# Reading a nanobody's interface with ribosomal protein bL17

The target was the bacterial large ribosomal subunit protein bL17.

Target sequence: MRHKKDIKKLGRNKGHRKALMRNLAISLFTHEKIITTEAKAKQLRRVVERLITLGKKGDLSSIRRINSFLNNRDITRKVREIAERYNDREGGYTRIIKIGQRRGDGAKSVIITLI

Starting nanobody, numbered sequentially like the target: QVQLQESGGGLEQPGGSLRLSCATSGVYSRIINLGWYRQAPGKQRELVATFIGVSTKDYADFVEGRFTISRDNAKNTVYLQMNGLRPEDTAVYYCHAFLRPRGTSDTELYWGQGTQVTVSS

Here is the predicted structure of the unmutated complex.
């Protein structure tokens, strides 16, 4: 079964979406709260939580993987620092707070925040 | 205190163009999002386009390349250039900001009063 989101994204190439997710991740680690559409926030959650998990491991291989995605040494270092916040936790490093309603077809917006 | 003032709405024909402006004023230490929402009659307010940080632009899928967000930091103004207007773009367009007012620890969401955009069917 094809997902409606997959159909909409056929008009965008993978490079543009990766660059957007990179920039959103950098912004979230910088500001700890940002607003975006719900769809992008769900994608961003997966990305950011994976990066935090790598930061918790902290070994050289993991740090290289973080920087390979972010292409930003300062934010890579910040991810490692932020990951220490979550040493006692497995997953659940982000929260999504809806702005507006839960129904309708329009592009919904959310605040995504680090816990 | 932080205030947002929209302008540039109006009546247009399908395929036409409008440029919305939003002047920001007040004292704040960090702006995280600055952009545009819209609300059509009987519908929920929805994100149209926003800056995230200094230069990252995020557009809702329905924009489909027709609208462009831009800003002039010297004038503390954000713009929405709306091309290829359709009747379904009829809505009140609101400027929004997600920012920290100076002297506070919390990030707060601000709205303008809105400007009406009407596209005849």
């Amino acid at each position: 079964m094809r997902h409606k989101k997959d159909i909409k994204k056929l008009g965008r190439n993978k490079g543009h979406r990766k660059a957007l997710m990179r920039n959103l991740a950098i912004s979230l680690f910088t500001h700890e709260k940002i607003i975006t559409t719900e769809a992008k926030a769900k994608q961003l959650r997966r990305v950011v939580e994976r990066l935090i998990t790598l930061g918790k491991k902290g070994d050289l291989s993991s740090i290289r993987r973080i920087n390979s995605f972010l292409n930003n040494r300062d934010i890579t270092r910040k991810v490692r620092e932020i990951a220490e916040r979550y040493n006692d936790r497995e997953g659940g490093y982000t929260r999504i707070i809806k702005i507006g309603q839960r129904r309708g077809d329009g592009a919904k917006s959310v605040i995504i925040t680090l816990i | 205190q932080v205030q947002l003032q929209e302008s540039g709405g109006g009546l247009e024909q399908p395929g036409g163009s409008l440029r919305l402006s939003c002047a920001t004023s007040g004292v704040y230490s960090r702006i995280i999002n600055l952009g545009w929402y819209r609300q059509a009659p009987g519908k929920q307010r929805e994100l149209v386009a926003t800056f995230i940080g200094v230069s990252t632009k995020d557009y809702a899928d329905f924009v489909e390349g027709r609208f462009t967000i831009s800003r002039d930091n010297a004038k503390n103004t954000v713009y929405l250039q709306m091309n290829g207007l359709r009747p379904e773009d009829t809505a009140v367009y609101y400027c929004h900001a997600f920012l920290r007012p100076r002297g506070t620890s919390d990030t707060e969401l601000y709205w303008g009063q809105g400007t009406q955009v009407t596209v005849s069917s």

All structures and outcomes here were predicted by computation, not measured.

## 1. N33→D/Y59→F

The binder's N33, in CDR1, lay against target I35 and hydrogen-bonded to its backbone, while Y59, in CDR2, bonded through its own backbone to target K40. The modelled mutant seemed a far weaker binder than the starting design, the first incumbent. No reliable pose emerged. Aspartate lacks asparagine's amide donor, which may have mattered, though Y59→F could also have been responsible.

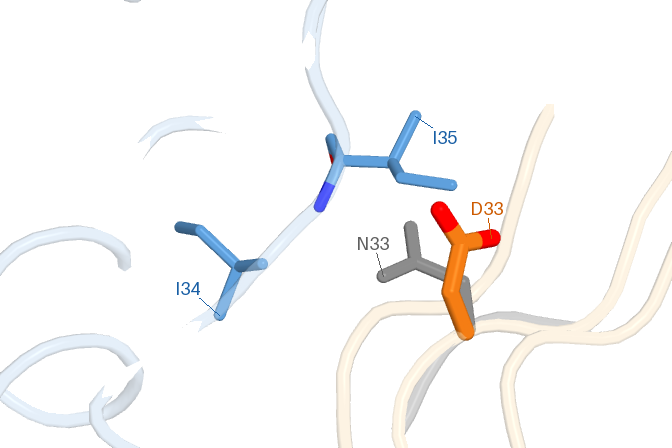
N33→D laid onto the earlier pose beside target I34 and I35, with the old side chain gray, the new one orange and the target's residues blue. In every panel, a dashed line is a polar contact in that particular model; the text follows the consensus of the predictions, so the two can differ.

## 2. R30→N/I52→V/G53→L/F98→Y

The binder's R30 touched target H31, which G53 only grazed, and I52 touched target I34. In CDR3, F98 covered the target's strand residues K33, I34, I35 and I111. After these replacements, the binder was predicted to bind more loosely. N30 hydrogen-bonded to H31, V52 added target L24, and L53 met target S27 and H31, but Y98 lost I34 and I111. Thinner packing on the strands may have outweighed the gains.

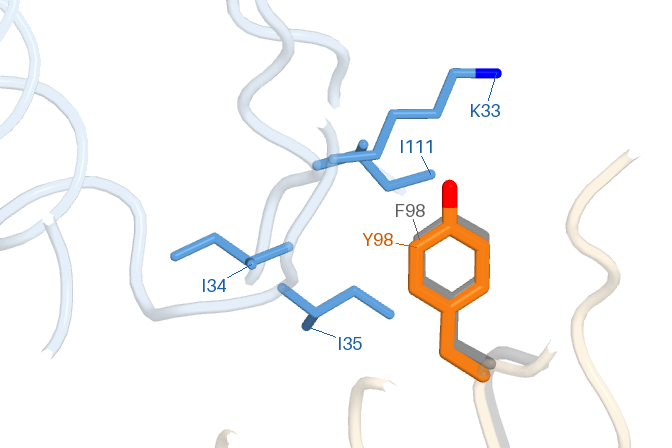
F98→Y beside target K33, I34, I35 and I111.

## 3. R30→I/H96→Y

The binder's R30 rested on target H31, and H96 brushed target I35. This mutant's predicted interaction was stronger than the incumbent's, and both replacements were carried forward. I30 and Y96 made essentially the same contacts as their predecessors, leaving the gain unexplained.

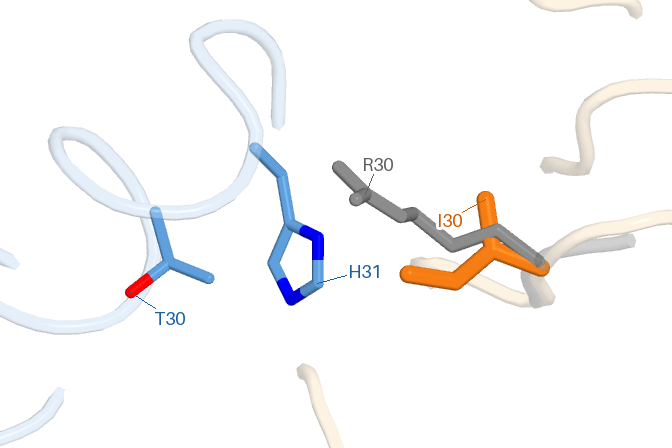
R30→I near target T30 and H31.

## 4. K57→E/F98→Y

The binder's K57 grazed target L20, while F98 sat on its strand patch. The model suggested that affinity stayed about where it was, so the incumbent remained. E57 was just as peripheral, and Y98 kept all its partners except I34. Tyrosine's ring probably did much the same job as phenylalanine's.

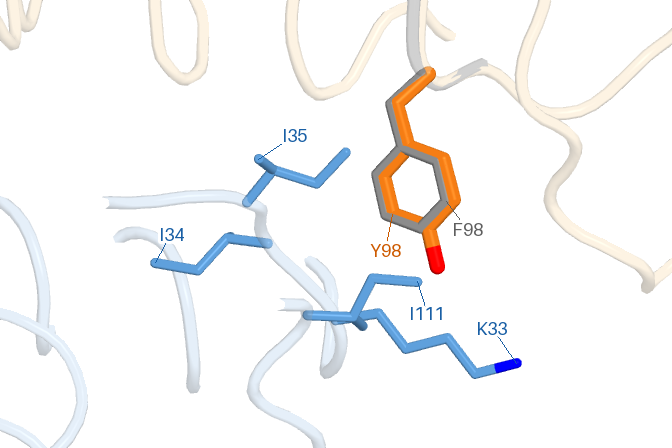
F98→Y with target K33, I34, I35 and I111.

## 5. Y59→F/F98→I

The binder's Y59 supplied the backbone bond to target K40, and F98 spanned the strands. In predicted binding, this was a large step backward from the incumbent. The complex could not be modelled with confidence. Branched isoleucine may have been a poor substitute for a flat ring, but Y59→F, shared with mutant 1, was also suspect.

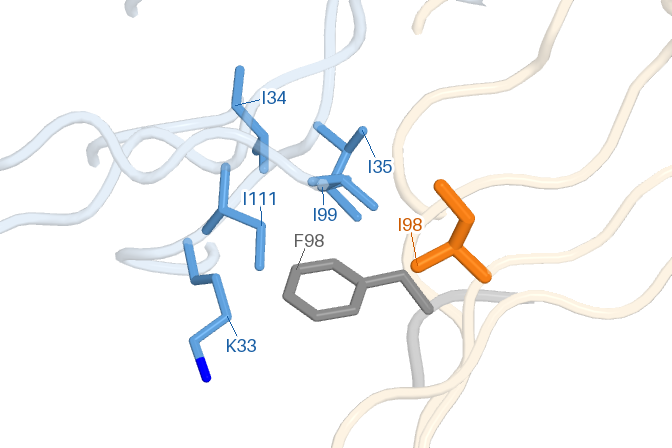
F98→I among target K33, I34, I35, I99 and I111.

## 6. I32→R/I52→Y/T56→Y/L109→W

The binder's I32 contacted target H31 and I34, I52 also touched I34, and T56 met the target helix at N23. L109 skimmed target I35 and I99. The mutant showed much poorer predicted binding, with no dependable pose. Every replacement added bulk, so crowding was a plausible cause.

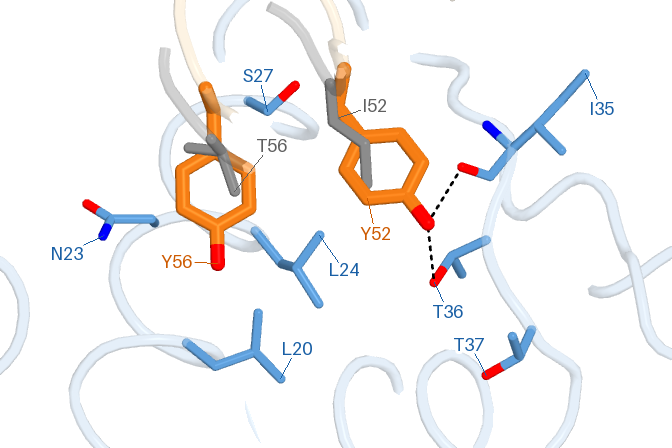
I52→Y/T56→Y near target L20, N23, L24, S27 and the I35–T37 strand.

## 7. N33→Y/D58→K

The binder's N33 bonded to the backbone of target I35, while D58 hydrogen-bonded to target T36 and formed a salt bridge with K40. In the model, the mutant appeared a far weaker binder, and its placement was uncertain. Lysine would face a like charge in K40, and tyrosine could hardly reproduce a short amide's bond. Either might have sufficed.

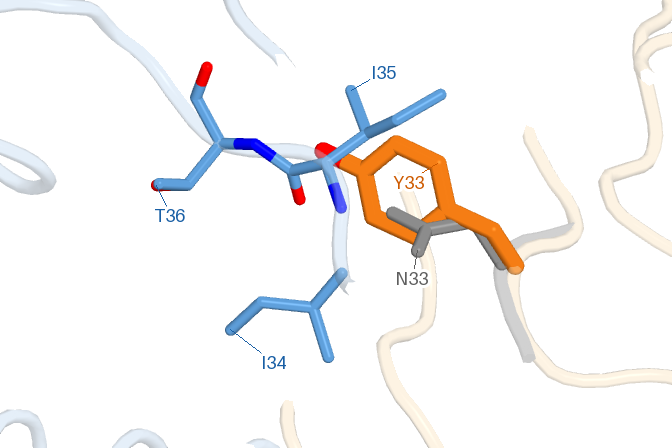
N33→Y laid onto the earlier pose by target I34, I35 and T36.

## 8. I32→A/N33→Q/G53→A/L109→I

The binder's I32 and N33 held target H31, I34 and I35, while G53 and L109 made only glancing contacts. With these replacements, predicted binding loosened greatly. Q33 kept the backbone bond and I109 packed against target I35 and I111, but A32 lost I34 and A53 had no steady partner.

The pose shifted. Despite a new salt bridge from binder D106 to target K33, binder I52 left I34 and D58 lost its bond to T36. A longer amide beside a smaller hydrophobe may have displaced the nanobody.

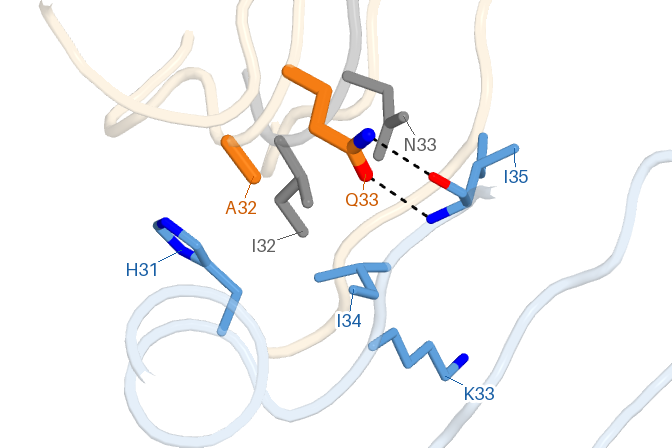
N33→Q/I32→A beside target H31, K33, I34 and I35.

## 9. Y28→D/K57→E

The binder's Y28 had no steady target contact, and K57 brushed target L20. The computed interaction was stronger than the incumbent's, so both replacements were kept. Neither gained a contact, although binder T107 reached target K33 and I30 left H31. Added negative charge might have suited this lysine- and arginine-rich target, but K57→E had brought no gain alongside F98→Y, and the cause stayed uncertain.

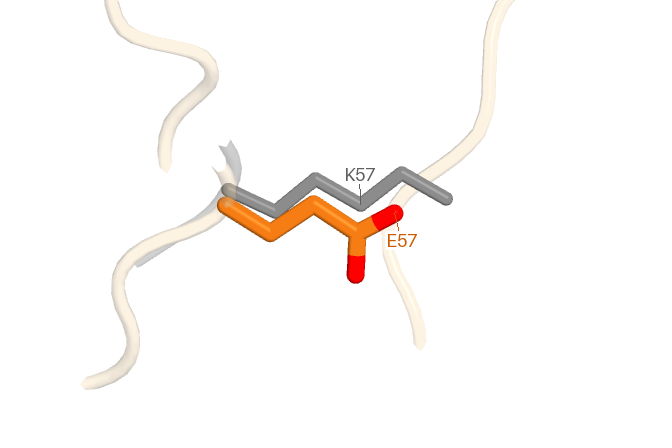
K57→E, with no target residue close enough to be drawn.

## 10. F98→Y/T104→S

The binder's F98 covered target K33, I34, I35 and I111, whereas T104 had no lasting partner. Modelled affinity was essentially unchanged, and the incumbent stood. Y98 preserved the whole patch and S104 remained unengaged, again suggesting that either ring fitted.

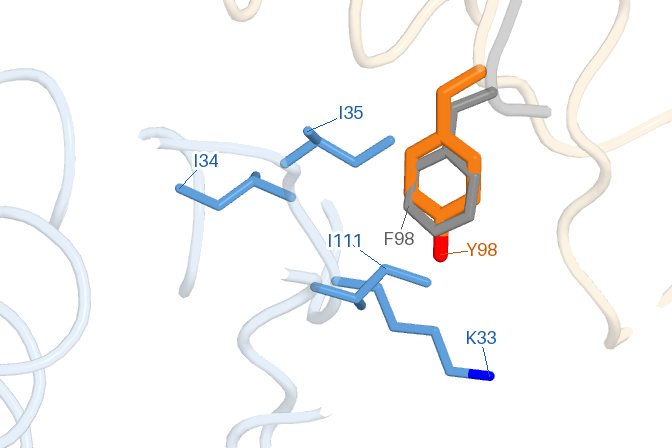
F98→Y against target K33, I34, I35 and I111.

## 11. D58→Y/F98→M

The binder's D58 engaged target T36 and K40, and F98 lay across the strands. For predicted binding, the pair was a major setback relative to the incumbent. No trustworthy pose was found. Losing the carboxylate ruled out the salt bridge, and flexible methionine may have covered the strands less well than a ring.

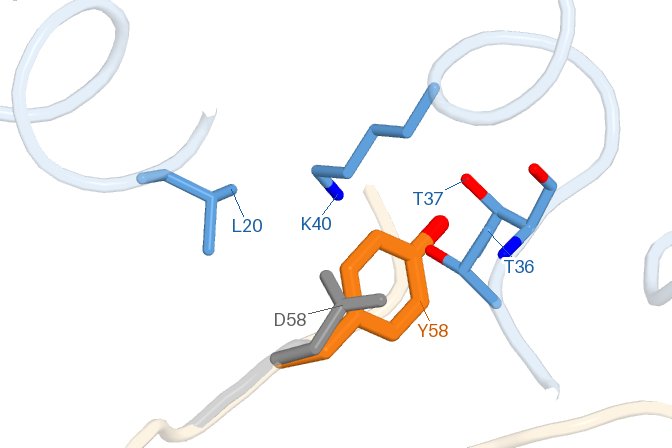
D58→Y laid onto the earlier pose near target L20, T36, T37 and K40.

## 12. S29→G/G53→N/F98→Y/T104→S

The binder's S29 and T104 had no steady contacts, G53 grazed target H31, and F98 occupied its usual patch. This mutant showed better predicted binding and became the incumbent. N53 packed against target S27 and H31 and hydrogen-bonded to H31. Y98 retained the patch, while G29 and S104 stayed unengaged.

Because F98→Y/T104→S had been neutral, the other two replacements were the likelier contributors. A short amide could suit this polar helix face, but an effect of G29 on loop shape could not be excluded.

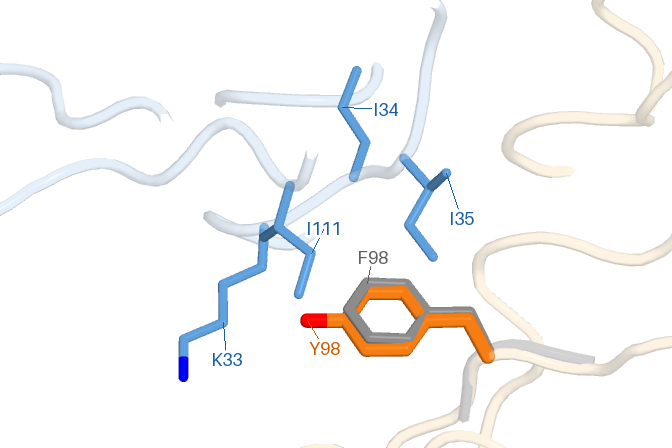
F98→Y alongside target K33, I34, I35 and I111.

## 13. T56→N/Y98→M

The binder's T56 touched target N23, and Y98 covered the strand patch. The modelled mutant looked a much weaker binder than the incumbent. N56 added a hydrogen bond to target S27, but N53 lost its packing there, and M98 no longer reached target I111. As in mutant 11, giving up the ring may have been costly.

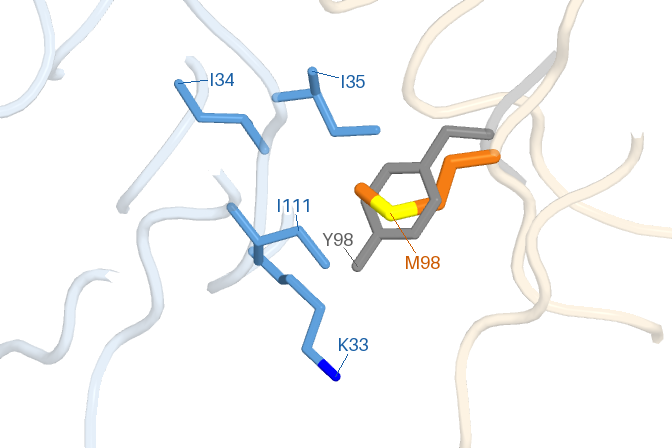
Y98→M beside target K33, I34, I35 and I111.

## 14. N33→S/N53→S/D58→N/T107→S

The binder's N33, N53 and D58 hydrogen-bonded to target I35, H31 and T36 respectively. D58 also paired with target K40, and T107 skimmed K33. After these replacements, binding was expected to be far looser, and no convincing pose remained. The shorter serines may have fallen short of their partners, while neutral N58 could not form a salt bridge.

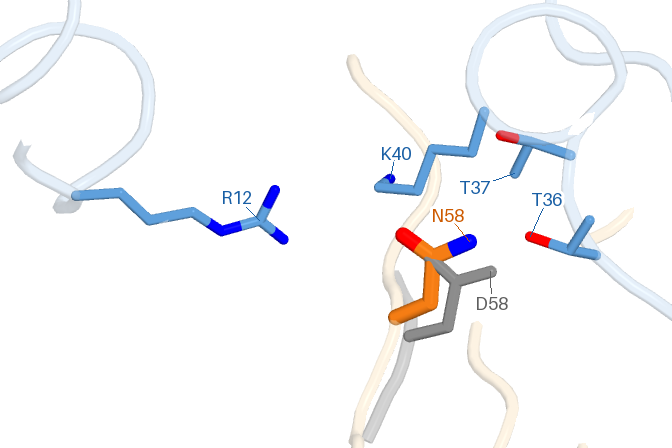
D58→N laid onto the earlier pose near target R12, T36, T37 and K40.

## 15. N53→Q/Y59→F/T107→L/L109→V

The binder's N53 contacted target S27 and H31, and Y59 bonded to K40. T107 lightly touched target K33, as L109 did I35 and I99. The predicted interaction was much weaker than the incumbent's. Q53 hydrogen-bonded to both S27 and H31, and L107 met K33, but V109 lost contact and Y98 left K33 and I34, perhaps the costlier change. F59 kept its backbone bond, so that bond did not explain why Y59→F kept accompanying losses.

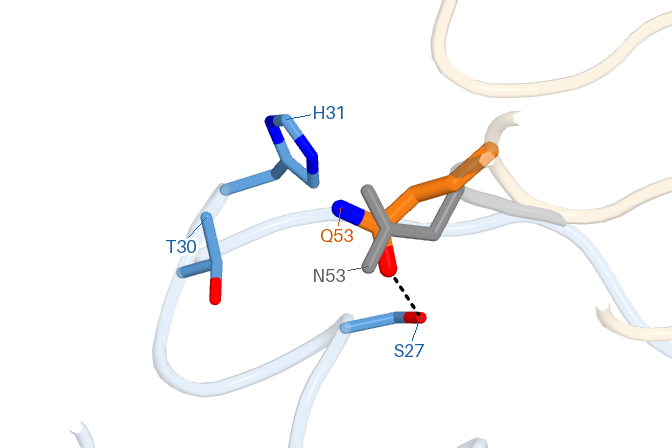
N53→Q by target S27, T30 and H31.

## 16. I32→S/Y59→R

The binder's I32 packed against target H31 and I34, and Y59 bonded to K40. The model put affinity far below the incumbent's. Neither new residue held a steady contact, and the pose moved. Binder L47 left target T36 and S109, and R100 lost its bond to the H31 backbone. Removing hydrophobic packing or adding positive charge near K40 may have unseated the nanobody.

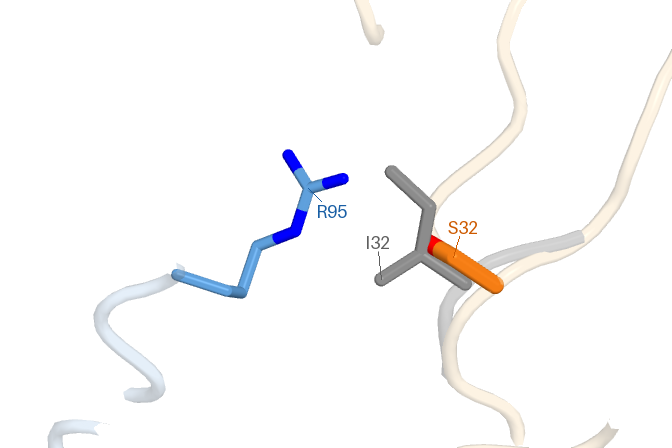
I32→S near target R95, with the old binder laid onto the new pose.

## What bL17 wants from a binder

The best design was mutant 12, predicted to bind far better than the start. It carried Y28→D/S29→G/R30→I/G53→N/K57→E/H96→Y/F98→Y/T104→S.

Final sequence: QVQLQESGGGLEQPGGSLRLSCATSGVDGIIINLGWYRQAPGKQRELVATFINVSTEDYADFVEGRFTISRDNAKNTVYLQMNGLRPEDTAVYYCYAYLRPRGSSDTELYWGQGTQVTVSS

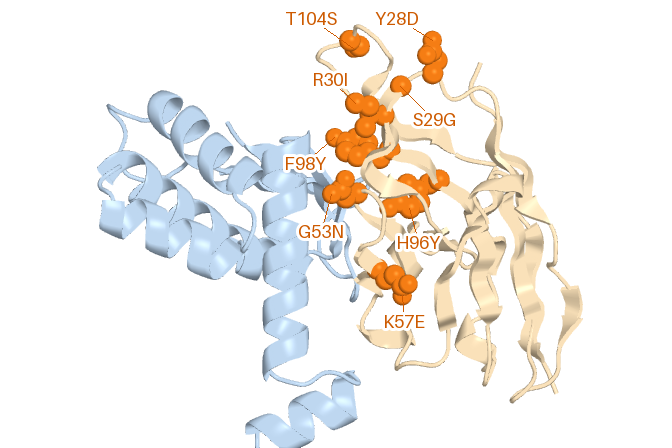
The final complex, with the target pale blue, the binder pale orange and side chains that differ from the start as orange spheres.

The predictions favored covering the target's strands with an aromatic ring at binder position 98, either phenylalanine or tyrosine, and with isoleucines at 32 and 52 against I34. They favored short polar side chains with specific partners: binder N33 for the I35 backbone, N53 for H31, and negatively charged D58 for T36 and K40. Tyrosine was favored at 59, although its bond came from the backbone. The binder's framework residues Y37, Q44, L47 and F62 also contacted the target but were never varied.

Since replacements always came in groups, the warnings are inferences too. The predictions discouraged replacing binder I32, N33, D58 or Y59, removing the ring at 98, or enlarging several interface residues together. Extra hydrogen bonds did not rescue predicted binding when packing on the target's strands was lost.